Nanobody substitutions against an HNH endonuclease motif protein

How can a binder cover exposed tryptophan, methionine and valine side chains while satisfying the acidic groups and loop backbone beside them? That is the problem posed by this site on an HNH endonuclease signature motif containing protein from Actinomycetes. All structures and binding effects here are computed, and none has been tested experimentally.

Target sequence: MTASDRFWSKVAGDSVEQCWLWQAATNNFGYGRFSVPGRASGYVMAHRWAYEQMRADIPVQLVLDHLCQNPTCVNPWHLEPVSRRVNALRGRLWESEKTHCAQGHPYDNTNTRRTKRGHRACRTCTTEGVRRWRARQALLAP

Starting nanobody (VHH), 114 residues: QVQLQESGGGLVQAGGSLRLSCAASGSLSSPYVAGWYRQAPGKQREFVAISFDSFTKYAGSVKGRFTISRDNAKNTVYLQMNSLEPEDTAVYYCNVHHGNAEYWGQGTQVTVSA

Structure prediction before any mutation:
């Protein structure tokens, strides 16, 4: 069984234009990890491995930006080699264009709080988080 | 160095079939990605199909109707196009990624009349 056969067996996706989703182990940021047999160092990032197999070597100073915003995607045509600065700027722009938080609550005048760093925070999610934390503390009390 | 030449395009009525060929003039003895793309007038070039090692993937609009294949002994990539629709009208391009290089053919016109 080749490394390529093993790699693609861990990838889901039906069409050439959609995300090709890594189905095995990921790191804390959701990026896929591909075990490379015979290496004491262990793993490579799955999206980097796929890009280098199917498109080109990645210059050492560059990182891959997920144009689809899905860190488990390994479709090389959803990836662009960019500087770390460009990658960070694109992440902030993507966040600023959202109209709703991750839980679907709107970023309107009544539900939006700004952190000290200027990022938006959802008041509903904050309130629910505090309520859940308080409820958990009540359950843990003898 | 690899040069790619597409052939097999033409005019066909809806429901018909065509087989496109992409002959490579250089050596492709190592793993490579073969693909077909298309571009209709006034539109962006879009994916049609790719083949790499043992797997293939297709655009949703052509899945079940088109089949990519290759004959490595002849250095040739094929696209079998069945059940053609007027919306398939485009210039079709062969593409190969081999090593750190990307190669494109000059394209072949496919026209599907209603």
């Amino acid at each position: 069984m080749t490394a390529s056969d093993r790699f693609w067996s861990k990838v889901a996706g039906d069409s050439v234009e959609q995300c090709w989703l890594w189905q095995a182990a990921t790191n804390n940021f959701g990026y896929g990890r591909f075990s490379v047999p015979g290496r004491a160092s262990g793993y490579v990032m799955a999206h980097r491995w796929a890009y280098e197999q199917m498109r080109a070597d990645i210059p050492v100073q560059l990182v891959l930006d997920h144009l689809c915003q899905n860190p488990t995607c390994v479709n090389p045509w959803h990836l662009e080699p960019v500087s770390r600065r460009v990658n960070a700027l694109r992440g902030r722009l993507w966040e600023s264009e959202k109209t709703h938080c991750a839980q679907g609550h709107p970023y309107d005048n009544t539900n939006t709080r700004r952190t000290k760093r200027g990022h938006r925070a959802c008041r509903t999610c904050t309130t629910e988080g505090v309520r859940r934390w308080r409820a958990r503390q009540a359950l843990l009390a003898p | 160095q690899v040069q790619l030449q597409e052939s097999g395009g033409g005019l066909v009525q809806a429901g018909g079939s065509l087989r496109l060929s992409c002959a490579a003039s250089g050596s492709l003895s190592s793993p490579y990605v073969a693909g077909w793309y298309r571009q209709a007038p006034g539109k962006q070039r879009e994916f049609v199909a790719i083949s790499f090692d043992s797997f293939t993937k297709y655009a949703g609009s052509v899945k079940g109707r088109f089949t990519i294949s290759r004959d490595n002994a002849k250095n040739t990539v094929y696209l079998q196009m069945n059940s053609l629709e007027p919306e398939d009208t485009a210039v079709y391009y062969c593409n190969v990624h081999h090593g750190n290089a990307e190669y494109w053919g000059q394209g072949t016109q496919v026209t599907v009349s209603a």

Numbering runs sequentially along each chain rather than by an antibody scheme. Substitutions are always in the binder, and each variant is built from and compared with the current lead, initially the starting nanobody.

Phe55, in the binder's CDR2 loop, rests against target Trp8, Trp20 and Met54. Does tyrosine in place of Phe55 give a tighter hold?

Result: Seemingly not; the predicted grip loosens greatly, and no reliable bound arrangement emerges. The added hydroxyl may be hard to accommodate in this largely nonpolar patch.

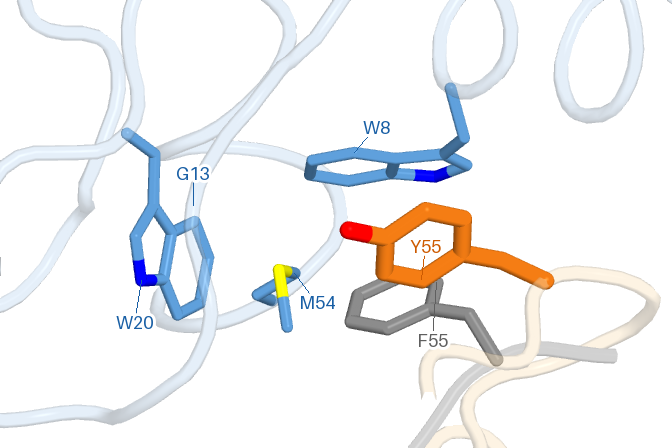
Tyrosine (orange) in place of Phe55 (gray), with target Trp8, Trp20 and Met54 (blue). The close-ups each come from a single predicted structure, whose polar contacts are dashed; only those that persist from model to model count as bonds in the text.

Lys57 in CDR2 hydrogen-bonds to the target's Gly13 backbone and lies against its Ser15, Val16 and Trp20. Does leucine in place of Lys57 hurt binding?

Result: Yes, predicted binding suffers. Leucine touches those three residues and target Asp14, which gains a salt bridge to binder Lys63. Its side chain cannot donate a hydrogen bond, however, which probably explains the loss.

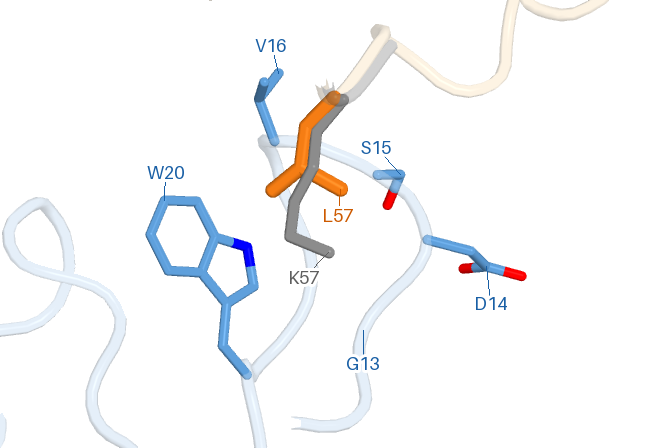
Leucine in place of Lys57, with target Gly13, Val16 and Trp20.

Asp53 in CDR2 hydrogen-bonds to target Ser4, while Ala101 in CDR3 makes no lasting contact. Good or bad for binding: glutamate in place of Asp53 and aspartate in place of Ala101?

Result: Good, by prediction, and this becomes the current lead. Glu53 keeps the bond, and Asp101 remains unengaged. Binder Lys63 gains a salt bridge to target Asp14, while binder Phe52 leaves target Trp8. Neither substitution can be credited alone.

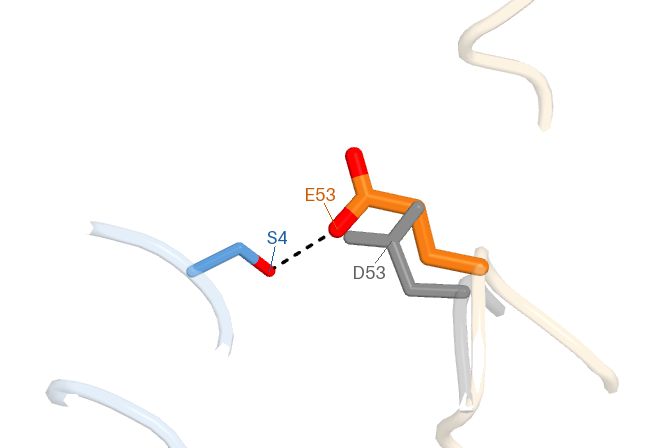
Glutamate in place of Asp53, with target Ser4.

With Phe55 lying against target Trp8, Trp20 and Met54, is leucine in place of Phe55 positive, negative or null for affinity?

Result: Positive, the prediction suggests, and leucine is carried forward. It touches target Trp8 and Met54 but gives up Trp20. A smaller, flexible hydrocarbon may fit this patch more comfortably than a rigid ring.

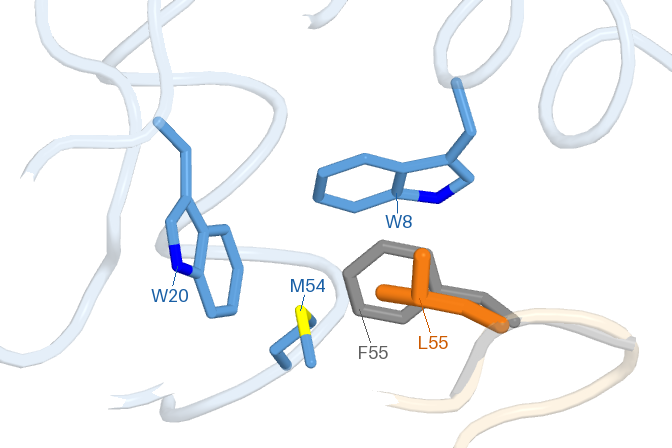
Leucine in place of Phe55, with target Trp8, Trp20 and Met54.

Leu55 now meets target Trp8 and Met54, while His98 in CDR3 has no stable partner. Would phenylalanine in place of Leu55 and proline in place of His98 make the binder hold more firmly?

Result: No, far less firmly, as modeled. Phe55 regains target Trp20, and binder His97 reaches target Arg55. Undoing the favorable leucine probably contributes to the loss, and proline may also constrain CDR3 awkwardly.

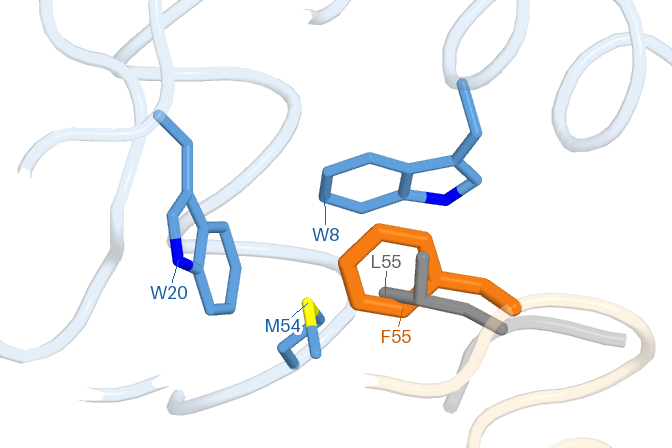
Phenylalanine in place of Leu55, with target Trp8, Trp20 and Met54.

Tyr58 in CDR2 pairs backbone to backbone with target Val16, and Asn100 in CDR3 hydrogen-bonds to both backbone and side chain of target Asp57. Do phenylalanine in place of Tyr58 and lysine in place of Asn100 tighten the hold?

Result: Seemingly not; the computed grip loosens. The backbone pairing survives, but Lys100 only grazes target Arg55 and Ala56. Losing asparagine's bonds plausibly outweighs gains elsewhere, although the substitutions are not separated.

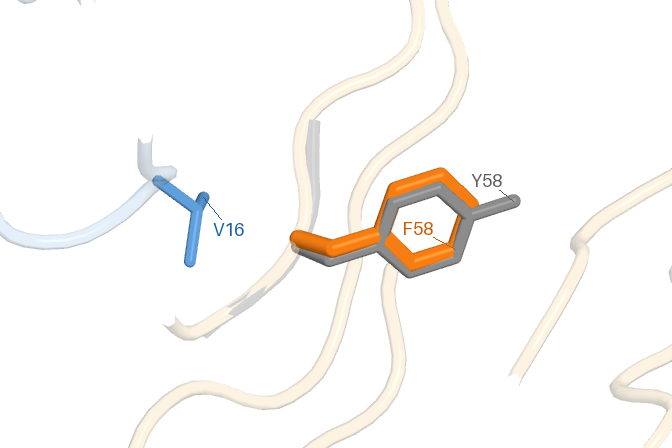
Phenylalanine in place of Tyr58, with target Val16.

Phe52 in CDR2 leans on target Gln53 and Met54. Does asparagine in place of Phe52 hurt binding?

Result: No, predicted binding is essentially unchanged, and the current lead stays. Asn52 makes only glancing contacts, and target Ser4 switches its hydrogen bond from binder Glu53 to Ser54. Binder Ile50 reaches target Met54, perhaps compensating for the missing ring.

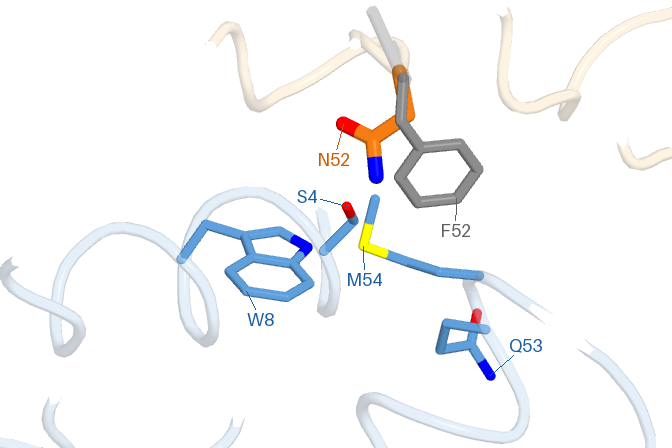
Asparagine in place of Phe52, with target Ser4, Trp8, Gln53 and Met54.

Val33 in CDR1 touches target Met54, and binder Tyr58 bonds through its backbone to target Val16. Good or bad for binding: phenylalanine in place of Val33 and threonine in place of Tyr58?

Result: Bad, by prediction. Yet Phe33 touches both Met54 and Trp77 of the target, and Thr58 preserves the backbone bond. The contacts do not explain the decline.

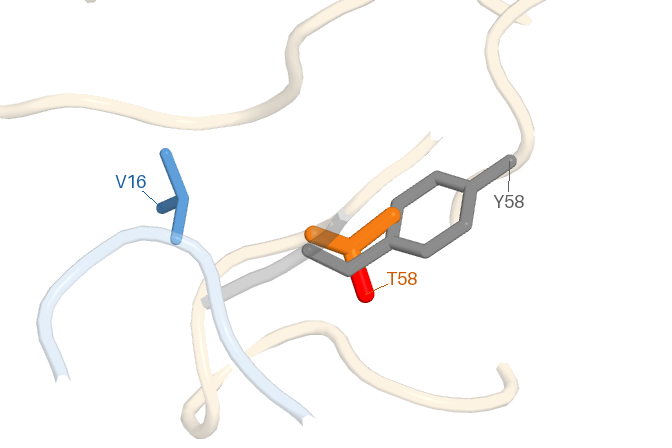
Threonine in place of Tyr58, with target Val16.

Val33 still touches target Met54, while Ala59 in CDR2 skims target Ser15, Val16 and Glu17. Are threonine in place of Val33 and histidine in place of Ala59 together positive, negative or null for affinity?

Result: Most likely positive, as computed, and both enter the current lead. Thr33 sits against target Met54 and Trp77 and hydrogen-bonds to the methionine's backbone. His59 meets target Glu17, and binder Tyr37 bonds to target Trp77. Threonine offers a hydroxyl within valine's shape, which may suit this spot, but either substitution could drive the gain.

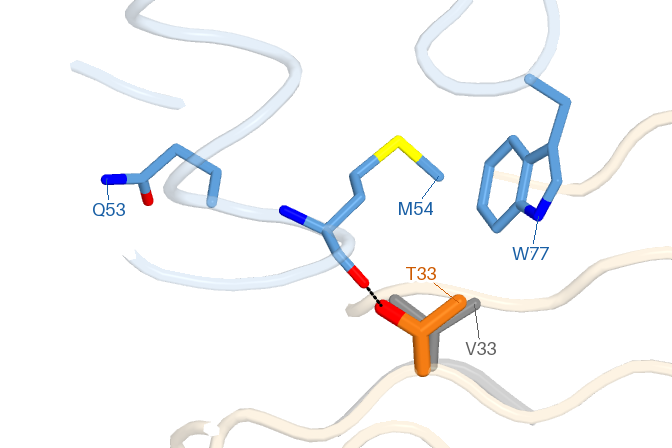
Threonine in place of Val33, with target Gln53, Met54 and Trp77.

Lys57 bonds to the target's Gly13 backbone and touches its Val16 and Trp20, while binder Tyr58 pairs with that valine's backbone. Would tryptophan in place of Lys57 and lysine in place of Tyr58 hold the target more firmly?

Result: No, about as firmly in the model, so neither is kept. Both hydrogen bonds persist, since tryptophan also carries a donor. Trp57 covers more of the target, including Met54, but binder Ile50 and Leu55 lose that methionine, possibly canceling the benefit.

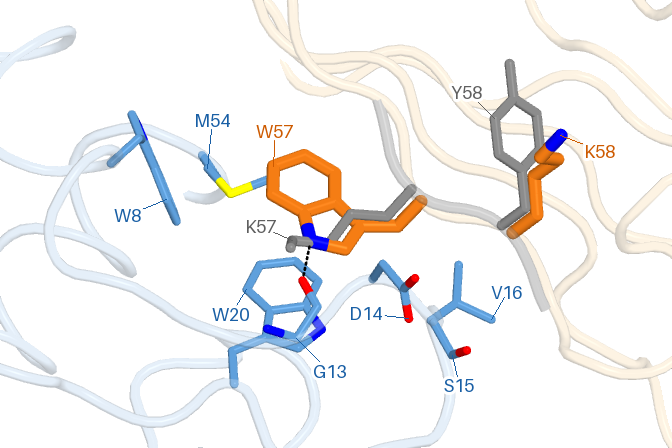
Tryptophan in place of Lys57 and lysine in place of Tyr58, with target Gly13, Val16, Trp20 and Met54.

Glu53 bonds to target Ser4, and His97 in CDR3 rests on target Arg55. Do glutamine in place of Glu53 and phenylalanine in place of His97 tighten the hold?

Result: Seemingly not; the predicted grip stays similar, and the current lead stands. Glutamine keeps the bond, suggesting that it needs no charge. Phe97 adds contact with target Trp77 without evident net benefit.

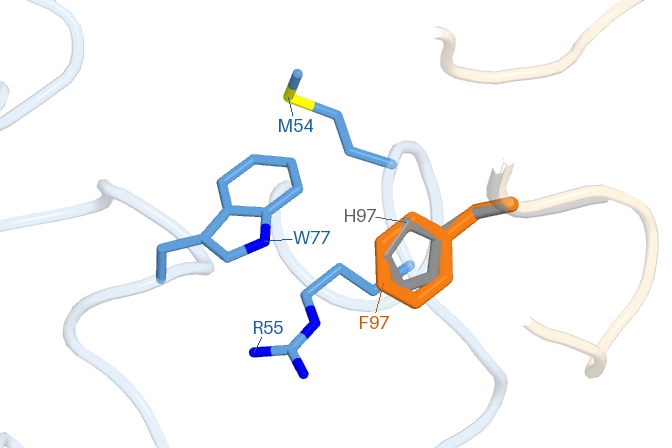
Phenylalanine in place of His97, with target Met54, Arg55 and Trp77.

Ile50 in CDR2 nestles among target Val16, Met54 and Trp77, and binder Phe52 meets target Gln53 and Met54. Do lysine in place of Ile50 and leucine in place of Phe52 hurt binding?

Result: Yes, predicted binding suffers severely, with no dependable placement on the target. Burying a charge among nonpolar groups is a likely cause, though leucine may contribute.

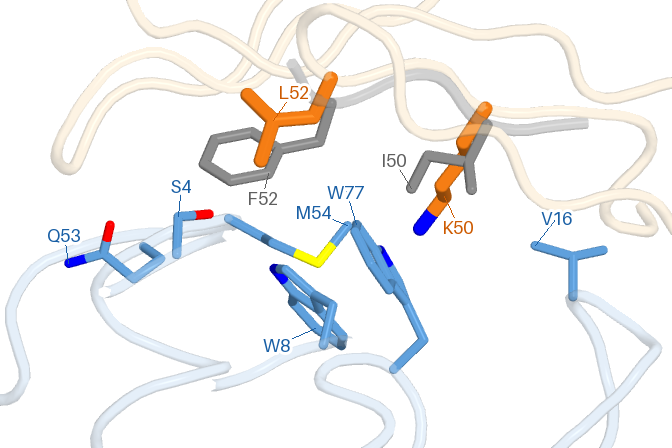
Lysine in place of Ile50 and leucine in place of Phe52, overlaid on the earlier design's pose, with target Val16, Met54 and Trp77.

Thr33 touches target Met54 and Trp77 and bonds to the former's backbone, while binder Tyr58 pairs with target Val16. Good or bad for binding: leucine in place of Thr33 and phenylalanine in place of Tyr58?

Result: Bad, as modeled. Phe58 keeps the pairing, and Leu33 retains the packing but loses the hydrogen bond. Binder Ile50 and Leu55 also lose target Met54. The missing hydroxyl and extra bulk at 33 may be responsible, but Phe58 cannot be excluded.

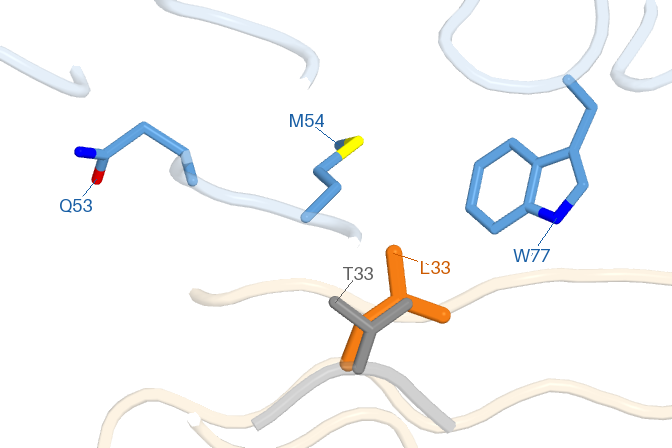
Leucine in place of Thr33, with target Gln53, Met54 and Trp77.

Phe52 meets target Gln53 and Met54, while binder Lys57 engages target Gly13, Val16 and Trp20. Are leucine in place of Phe52 and phenylalanine in place of Lys57 together positive, negative or null for affinity?

Result: Strongly negative, by prediction. Leu52 keeps only target Met54, and Phe57 lies against target Asp14, Val16 and Trp20. Hydrogen bonds to target Gly13 and Ser4 vanish, and binder Ile50 and Leu55 lose target Met54. These losses probably add up.

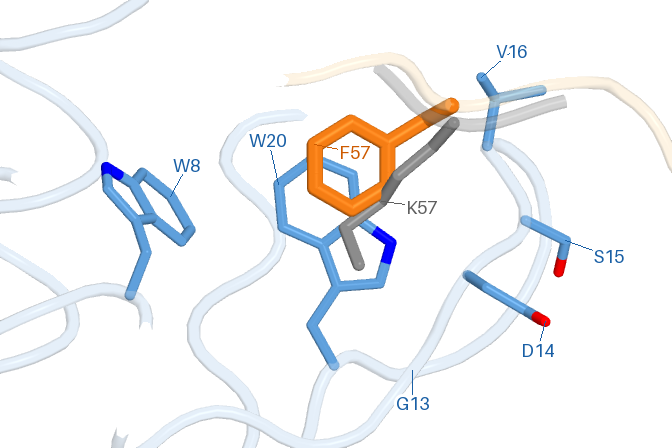
Phenylalanine in place of Lys57, with target Gly13, Asp14, Val16 and Trp20.

Leu55 spans target Trp8 and Met54. Would valine in place of Leu55 make the binder hold more firmly?

Result: No, the expected hold is about the same, and leucine stays. The shorter valine reaches only target Trp8, suggesting that the methionine contact from this position is dispensable.

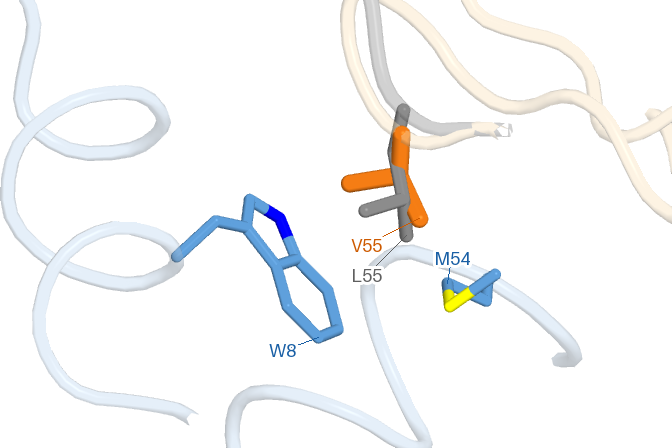
Valine in place of Leu55, with target Trp8 and Met54.

Thr33 and Lys57 hydrogen-bond to the target backbone at Met54 and Gly13, respectively. Do isoleucine in place of Thr33 and glutamate in place of Lys57 tighten the hold?

Result: Seemingly not; the predicted grip loosens drastically, leaving no trustworthy complex. Neither new side chain can donate those bonds, and glutamate may be repelled by target Asp14. Their separate effects are unknown.

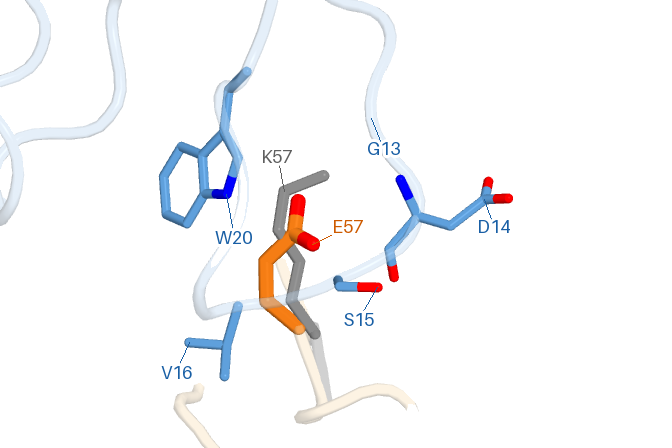
Glutamate in place of Lys57, overlaid on the earlier design's pose, with target Gly13, Asp14, Val16 and Trp20.

The best design overall carries Thr33, Glu53, Leu55, His59 and Asp101. It is predicted to bind far better than the starting nanobody, through a confidently modeled interface.

Final sequence: QVQLQESGGGLVQAGGSLRLSCAASGSLSSPYTAGWYRQAPGKQREFVAISFESLTKYHGSVKGRFTISRDNAKNTVYLQMNSLEPEDTAVYYCNVHHGNDEYWGQGTQVTVSA

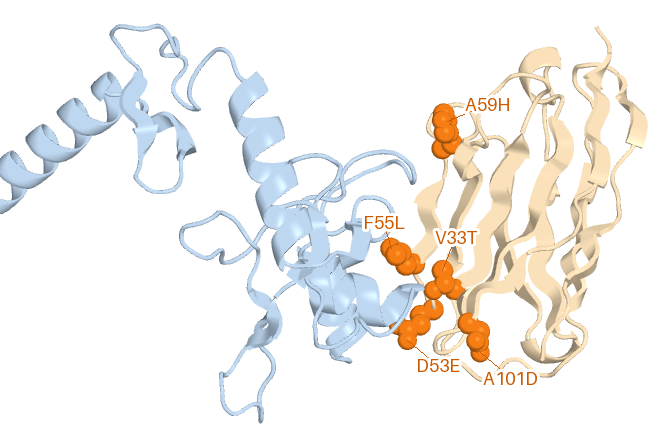
The final complex, with the target pale blue, the binder pale orange and the substituted side chains as orange spheres.

The predictions favor a nonpolar center, with binder Phe47, Ile50, Phe52 and Leu55 covering target Trp8, Val16, Met54 and Trp77. Position 55 does best with leucine or valine, while 52 tolerates asparagine. Around this center, they favor side chains that hydrogen-bond to the target backbone: threonine at 33 for target Met54, a long donor such as lysine at 57 for target Gly13, and asparagine at 100 for target Asp57. Glutamate or glutamine at 53 reaches target Ser4, and binder residues 58 to 60 hold target Val16 and Glu17 through backbone bonds and histidine packing.

The predictions argue against aromatic rings at 55, especially tyrosine, and against losing the donor at 57. On the less certain evidence of paired substitutions, they also disfavor lysine at 50 or 100, larger nonpolar residues at 33, phenylalanine or threonine at 58, and proline at 98. Extra contacts alone do not reliably improve predicted binding.